# Binding a CoA-binding domain-containing protein, one side chain at a time

A phenylalanine on a target helix offers its aromatic ring to the binder, with lysines nearby and a loop carrying glycine and acidic residues elsewhere in the site. The target is a CoA-binding domain-containing protein from Ustilaginomycotina, and the binder is a helical minibinder of 89 residues. All structures are model-generated, and the binding effects are predicted from them rather than measured.

Target sequence: MANAHINTALDSFFNASKYAVVGASKDPSKFGNKVLKWYQTNHLDATPIHPKEAEIENIRTQRDVAHFLDTAGTTADKIAISVVTPPKISLAVVQKGLQEQGIATFWLQPGAEDADLISWVKSQPNAIQERIIYGGPCILVSGRQLAADKGKL

Starting binder: SSKEKMIEEQMEKLSNALLDKIDKAYKSGKISKETAKILKLEAKFMAEWFKEQVEESDDEDYEEVYNNYQQRVQMLKEKLEEYAKEKSQ

Predicted structure:
């Protein structure tokens, strides 16, 4: 069931040593900023990913996941990524990250996924489905409690 | 634009109906205060996210954004119903 896969994905997510936020924003009113700040408040090492900004919230940005991987100083299987982008961008990032780049886990914020993305996830092997958090949990609402439950905090 | 404003008003109606449904479930004892708080925050953040998406989209994309929002509202309603069933058992 999707709940069992998502619980396993939460274990994988909080086992990561480095994080990134795809769709990070310098605008404090936007969710890409709020999610990045959630990591900062909880003392987790998160890098903003943005195609144009040089710096967000006093952190050097990386222009995409590939560039982040080149500079992260750890392996992709120790990296987990929050996704705060429109669904078509989210699908492309998740597909490449899971199928080609070896990223441990993606956490899709509510609204970053759509029916097409969810269908794609459900059509994948269990090993892929266990690396994606989707369908409702918001890191801003439940992330601290879930992190504590998984021994990260 | 008038199309943007109309879509935002339609989304606001869905959001208010969902928040009302959560409140009614709490007041009738079907879910705990803590569960209601979590679901209301998720619903409010989701509505703000979709408003952001509409404001950043072209007119031709508004229907797609609205349809996705409807699906996410339905998912939250199902989550609410699941919590209510668990408490009643």
């Amino acid at each position: 069931m999707a709940n069992a896969h998502i619980n396993t994905a939460l274990d994988s997510f909080f086992n990561a040593s480095k994080y990134a936020v795809v769709g990070a924003s310098k605008d404090p009113s936007k969710f890409g900023n709020k999610v990045l700040k959630w990591y900062q408040t909880n003392h987790l090492d998160a890098t903003p990913i943005h195609p144009k900004e040089a710096e967000i919230e006093n952190i050097r940005t990386q222009r995409d996941v590939a560039h982040f991987l080149d500079t992260a100083g750890t392996t992709a299987d120790k990296i987990a990524i929050s996704v705060v982008t429109p669904p078509k961008i989210s699908l492309a990032v998740v597909q490449k990250g899971l199928q080609e780049q070896g990223i441990a886990t993606f956490w899709l914020q509510p609204g970053a996924e759509d029916a097409d993305l969810i269908s794609w996830v459900k059509s994948q092997p269990n090993a892929i489905q266990e690396r994606i958090i989707y369908g409702g949990p918001c890191i801003l609402v439940s992330g601290r409690q879930l992190a504590a439950d998984k021994g990260k905090l | 634009s008038s199309k943007e404003k109309m879509i935002e008003e339609q989304m606001e109606k869905l959001s208010n109906a969902l928040l009302d449904k959560i409140d009614k479930a709490y007041k009738s004892g079907k879910i705990s205060k803590e569960t209601a708080k979590i679901l209301k925050l998720e619903a409010k953040f989701m509505a703000e996210w979709f408003k952001e998406q509409v404001e950043e989209s072209d007119d031709e994309d508004y229907e797609e954004v609205y349809n996705n929002y409807q699906q996410r509202v339905q998912m939250l309603k199902e989550k609410l119903e699941e919590y209510a069933k668990e408490k009643s058992q």

At the start, the binder's second helix lies against target F31, G111 and V141, while its third helix meets target E113 and D114. Each mutant is built on the running best, initially the starting design, and compared with it.

## The central ring and the glycine loop

Q: Does F50Y bring about stronger predicted binding than that of the running best?

A: No, predicted binding weakens. Binder F50, on the second helix, rests against target G111, and tyrosine does too, but binder N68 loses touch with target D114. The added hydroxyl may be awkward to accommodate beside this loop.

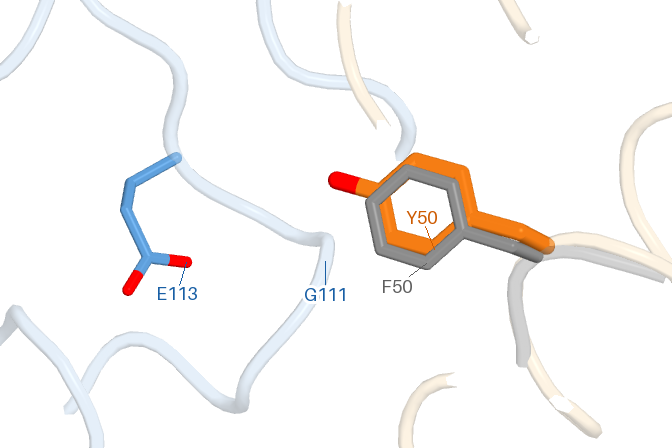
F50Y near target G111 and E113, with the old side chain gray, the new one orange and target residues blue. Here and below, any dashes link polar atoms that lie close in one sampled model; the description keeps to bonds found in a majority of the models.

Q: Do E48Q and F50I together make the binder grip the target better?

A: No, it is predicted to bind worse. On the second helix, binder E48 lies against target F31 and forms a salt bridge with target K34, whereas glutamine only grazes target S29. Isoleucine still meets target G111. The lost contacts may matter, but neither substitution is isolated.

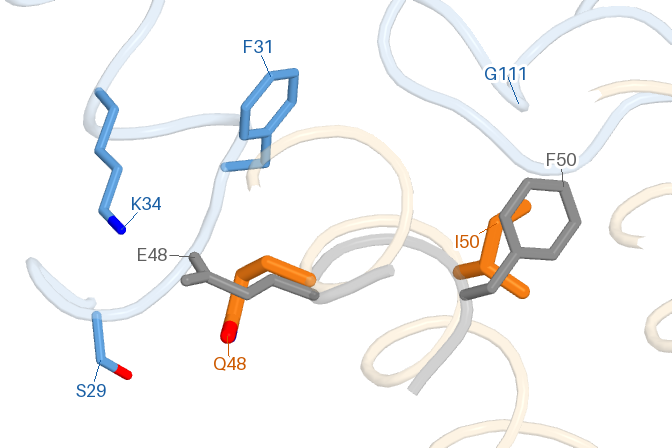
E48Q and F50I with target S29, F31, K34 and G111.

## The acidic loop and its surroundings

Q: Is the R72L mutant a stronger or weaker binder than the running best?

A: Weaker, by prediction. Binder R72, on the third helix, both leans on target E113 and pairs with its charge. Leucine keeps only the packing. Binder F45 newly reaches target C138, and binder M46 reaches target P110, but these gains apparently cannot replace a polar partner for the glutamate.

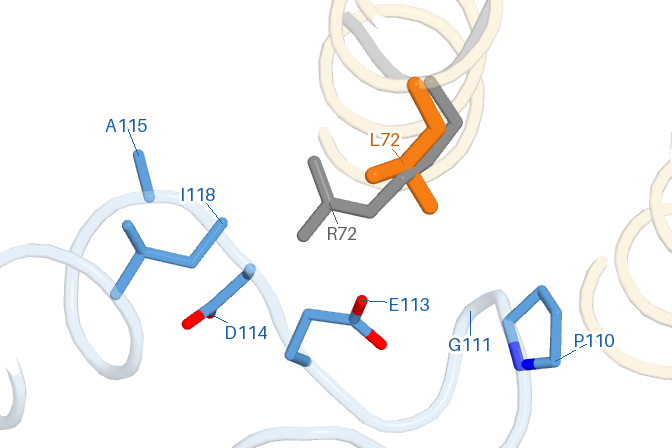
R72L beside target P110, E113 and D114.

Q: True or false: E42D with R72V makes a weaker binder.

A: True, predicted binding is far weaker. Binder E42, on the second helix, normally touches target V141, while binder R72 pairs with target E113. Both replacements are shorter, and valine has no charge. The mutant cannot be placed reliably on the target, so its contacts offer no explanation.

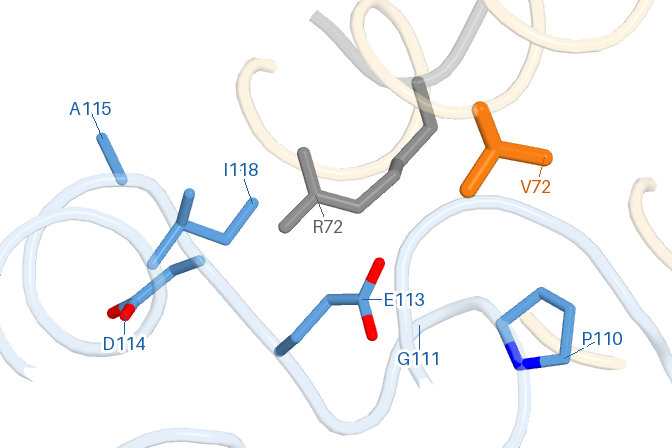
R72V near target E113, D114 and A115.

Q: Is the mutant with E56R and Q71E going to bind the target worse?

A: Yes, worse in the prediction. Reversing the charge of binder E56, on the second helix, trades a salt bridge with target K30 for contact with target P86. On the third helix, binder Q71 rests on target A115, which glutamate hardly reaches. Extra negative charge near the acidic loop may also hurt, though either substitution could be responsible.

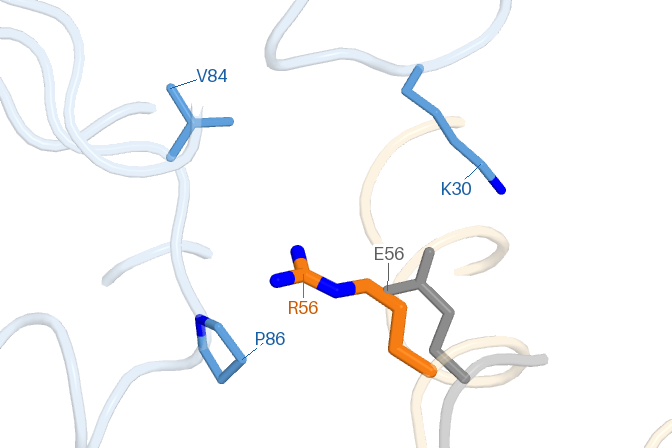
E56R with target K30, V84 and P86.

Q: Does R72N bring about stronger binding than that of the running best?

A: No; predicted binding roughly matches it, and arginine stays. Asparagine replaces the salt bridge to target E113 with a hydrogen bond to that residue's backbone. Binder M46 and M75 gain contacts, while binder E42 and N68 lose packing and binder E48 loses its salt bridge. Set beside leucine, this suggests that a polar link to target E113 matters more than positive charge itself.

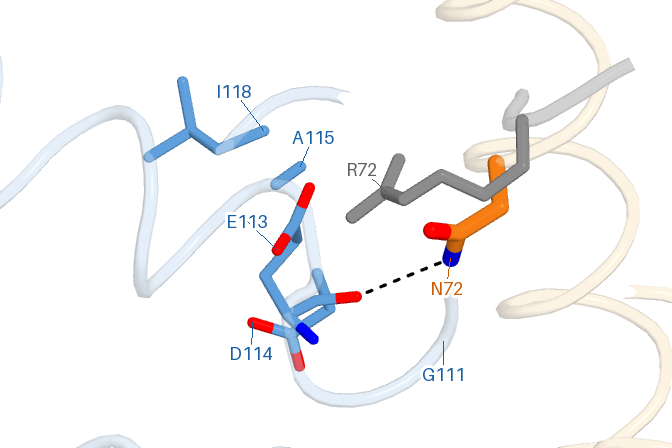
R72N beside target G111, E113 and D114.

## Along the second helix

Q: Do F50I and K51V make the binder hold the target better?

A: No, computed binding goes down. Where binder F50 sits against target G111, isoleucine only brushes it. Neither lysine nor valine at binder position 51 keeps a lasting target contact. Looser packing could explain the result, as could adjacent beta-branched residues, which tend to destabilize helices.

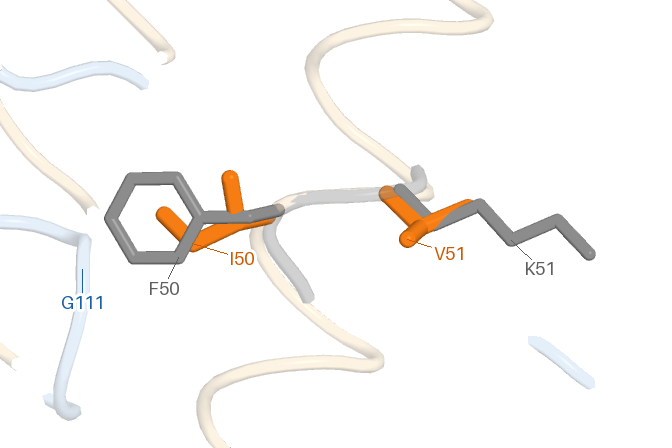
F50I and K51V near target G111.

Q: Is the mutant with F45V and R72Y stronger or weaker than the running best?

A: Weaker, as modelled. Binder F45 spans target F31, L140 and V141, and the smaller valine no longer reaches L140. Tyrosine at binder position 72 settles on target P110, giving up arginine's link to target E113. Either a less filled hydrophobic patch or the lost polar link could account for the drop.

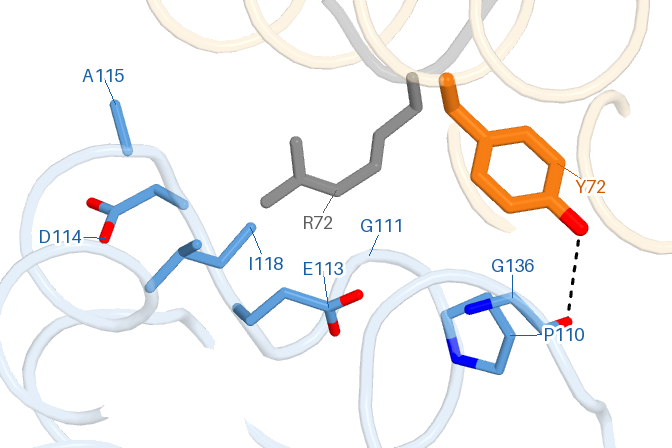
R72Y among target P110, E113, D114 and G136.

Q: True or false: L41Q makes the design a weaker binder.

A: False, it is predicted to bind more strongly, and L41Q is carried forward. Leucine and glutamine both lie against target V141, but neighboring binder E42 now forms a hydrogen bond to the backbone of target C138. Glutamine's carbon stem can preserve packing beneath a polar tip, and the swap may let its neighbor settle more favorably.

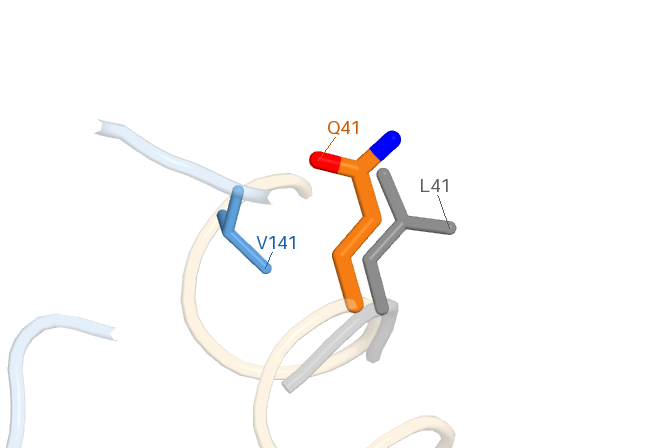
L41Q beside target V141.

## Polar contacts around the core

Q: Is the mutant with E64Q and N68L going to bind the target worse?

A: Yes, it is expected to bind far worse. On the third helix, binder E64 sits near the like charge of target D114, so neutralizing it looks helpful. However, binder N68 touches D114 and hydrogen-bonds to the backbone of target E113, a bond no leucine side chain can make. That loss is a plausible cause, but the mutant has no dependable modelled position to confirm it.

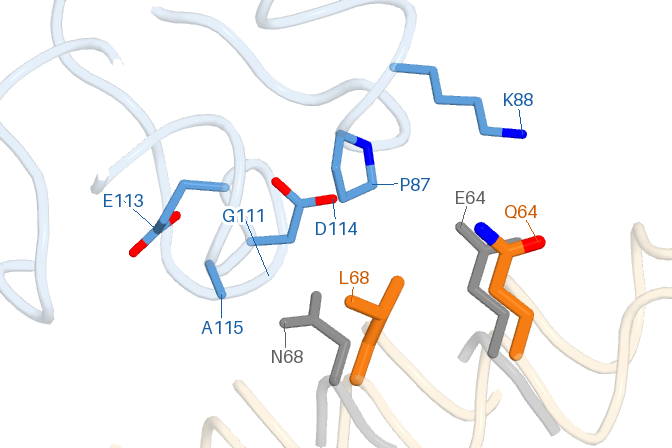
N68L and E64Q with target K88, E113 and D114.

Q: Do E48N and Q53Y bring about stronger binding than that of the running best?

A: No, predicted binding weakens greatly. Binder E48, which engages target F31 and K34, becomes shorter and neutral. Binder Q53, further along the second helix and just skimming target P86, becomes a bulky aromatic. The resulting complex is too uncertain to show which change does the damage.

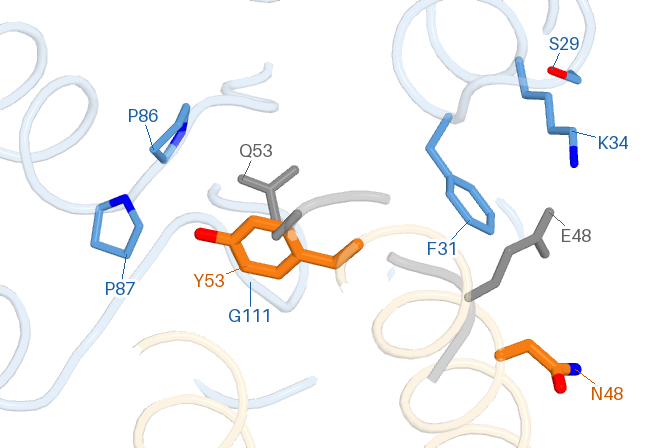
E48N and Q53Y with target F31, K34, P86 and G111.

Q: Do K3L and E48Q make the binder grip the target better?

A: Yes, predicted binding goes up, and both join L41Q in the running best. Binder Q48 gives up the salt bridge to target K34 but stays against target F31, unlike in its earlier pairing with F50I. Binder position 3, on the first helix, has no stable target contact before or after. No new contact explains the gain, and neither substitution can take sole credit.

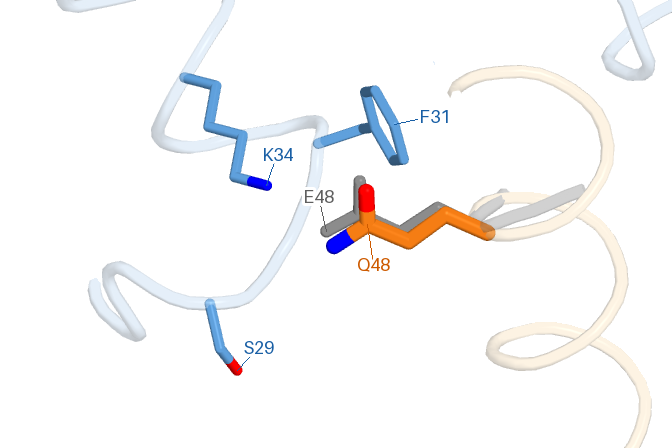
E48Q beside target S29, F31 and K34.

Q: Is the mutant with E56D and R72F stronger or weaker than the running best?

A: Far weaker, by prediction. Aspartate preserves the salt bridge to target K30. Binder R72, which in this running best hydrogen-bonds to the backbone of target E113, becomes a ring that merely rests on target G111 and E113. Binder M75 gains contact with target G135, but binder E42 loses its hold on target P137 and C138, hydrogen bond included. The disturbance seems to spread across the interface.

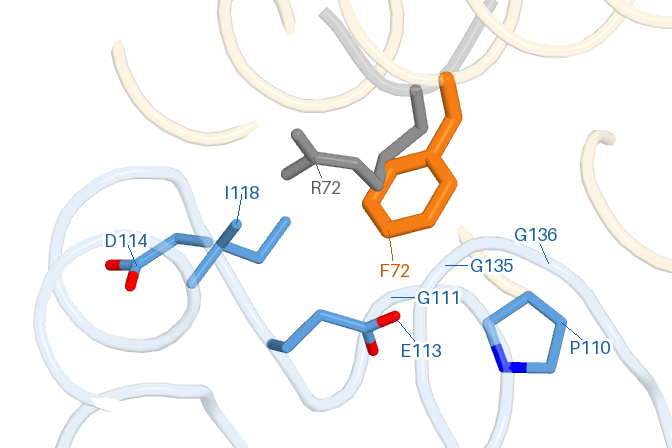
R72F near target G111, E113 and G135.

## The aromatic core

Q: True or false: W49F with F50I makes a weaker binder.

A: False, computed binding strengthens, and both substitutions are kept. Like the tryptophan, binder F49 contacts target F31, V84, T85, Q109, G111 and A112. It cannot make tryptophan's hydrogen bond to the G111 backbone, but binder Q53 now supplies one, and binder I50 stays against that glycine. Binder M46 gains packing with target P110, as does binder R72 with target E113. Both earlier F50I mutants retain W49 and fare worse, so isoleucine may suit a smaller neighbor, although its own contribution is unknown.

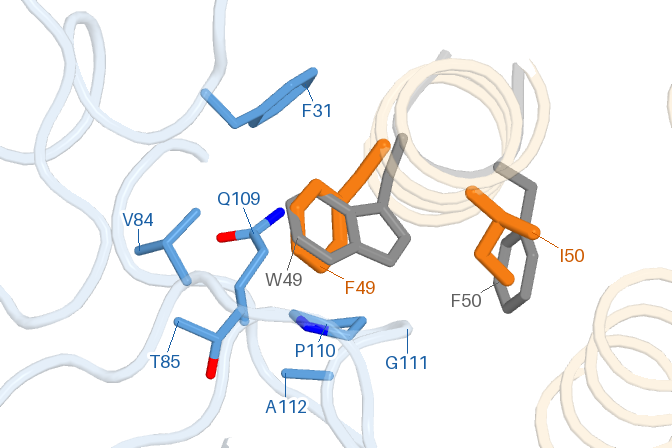
W49F and F50I among target F31, V84, T85, P110 and G111.

## The lysine edge and the outer surface

Q: Is the mutant with E56A and E82I going to bind the target worse?

A: No, about equally in the prediction, and it is not adopted. Alanine removes the salt bridge from binder E56 to target K30. Binder position 82, on the third helix, makes no persistent target contact either way. The bridge appears dispensable here, unless the substitutions offset each other.

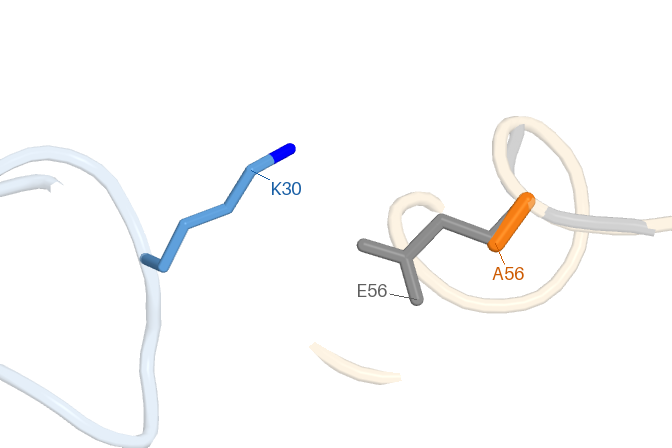
E56A beside target K30.

Q: Does S15K bring about stronger binding than that of the running best?

A: No; modelled binding is about level, and serine stays. Neither side chain at this first-helix position steadily touches the target, which probably explains why the added charge matters so little.

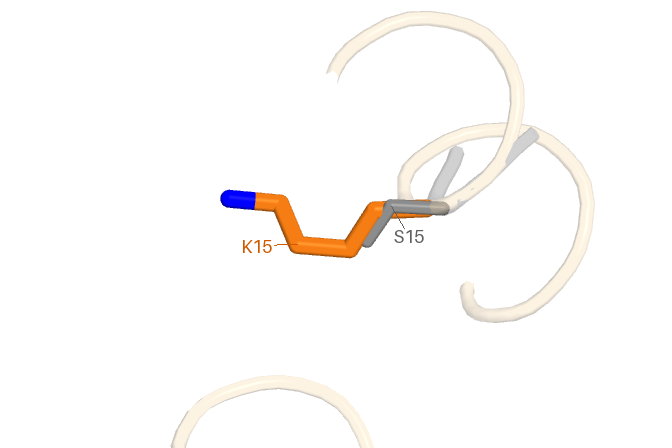
S15K, with no target residue close enough to be drawn.

Q: Does E56N make the binder hold the target better?

A: No, predicted binding stays about the same, so glutamate remains. Asparagine loses the salt bridge and scarcely reaches target K30. As with alanine, this suggests the charge pair adds little, perhaps because water competes for both partners.

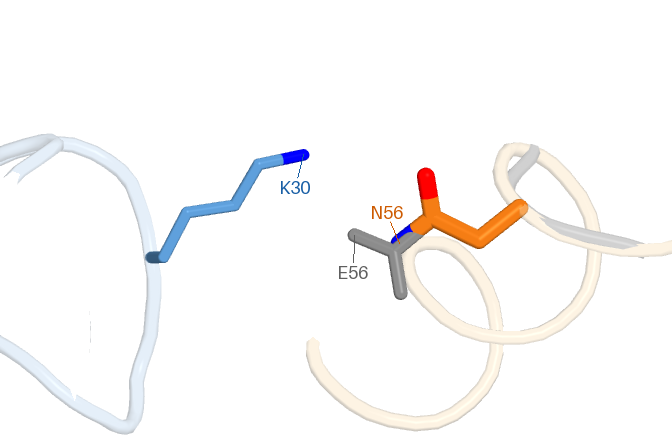
E56N beside target K30.

## The whole interface

The overall best design carries K3L, L41Q, E48Q, W49F and F50I. It is predicted to bind far better than the start, and its interface is modelled with confidence.

Final binder: SSLEKMIEEQMEKLSNALLDKIDKAYKSGKISKETAKILKQEAKFMAQFIKEQVEESDDEDYEEVYNNYQQRVQMLKEKLEEYAKEKSQ

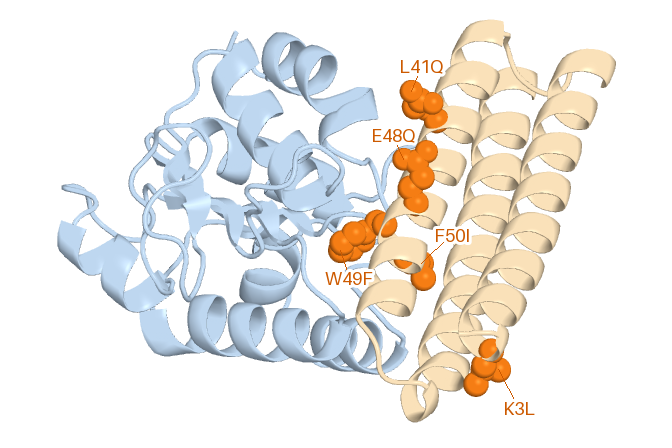
The whole final complex, with the target pale blue, the binder pale orange and side chains that differ from the start as orange spheres.

The predictions favor a hydrophobic core on the binder's second helix: F45 across target F31, L140 and V141, and F49 paired with I50 against the target's glycine loop. Around it, they favor polar side chains that pack or reach the target backbone. Binder Q41 and Q48 lie on target V141 and F31 respectively, while binder E42, Q53 and N68 hydrogen-bond to target C138, G111 and E113. Binder position 72 does best with a polar partner for target E113, either arginine or asparagine. The salt bridges to target K30 and K34 appear optional.

The predictions argue against tyrosine at binder position 50 and leucine at 72. With less certainty, because these substitutions come in pairs, they also discourage valine or aromatics at binder position 72, shorter side chains at 42, 45 and 48, tyrosine at 53, arginine at 56 and leucine at 68.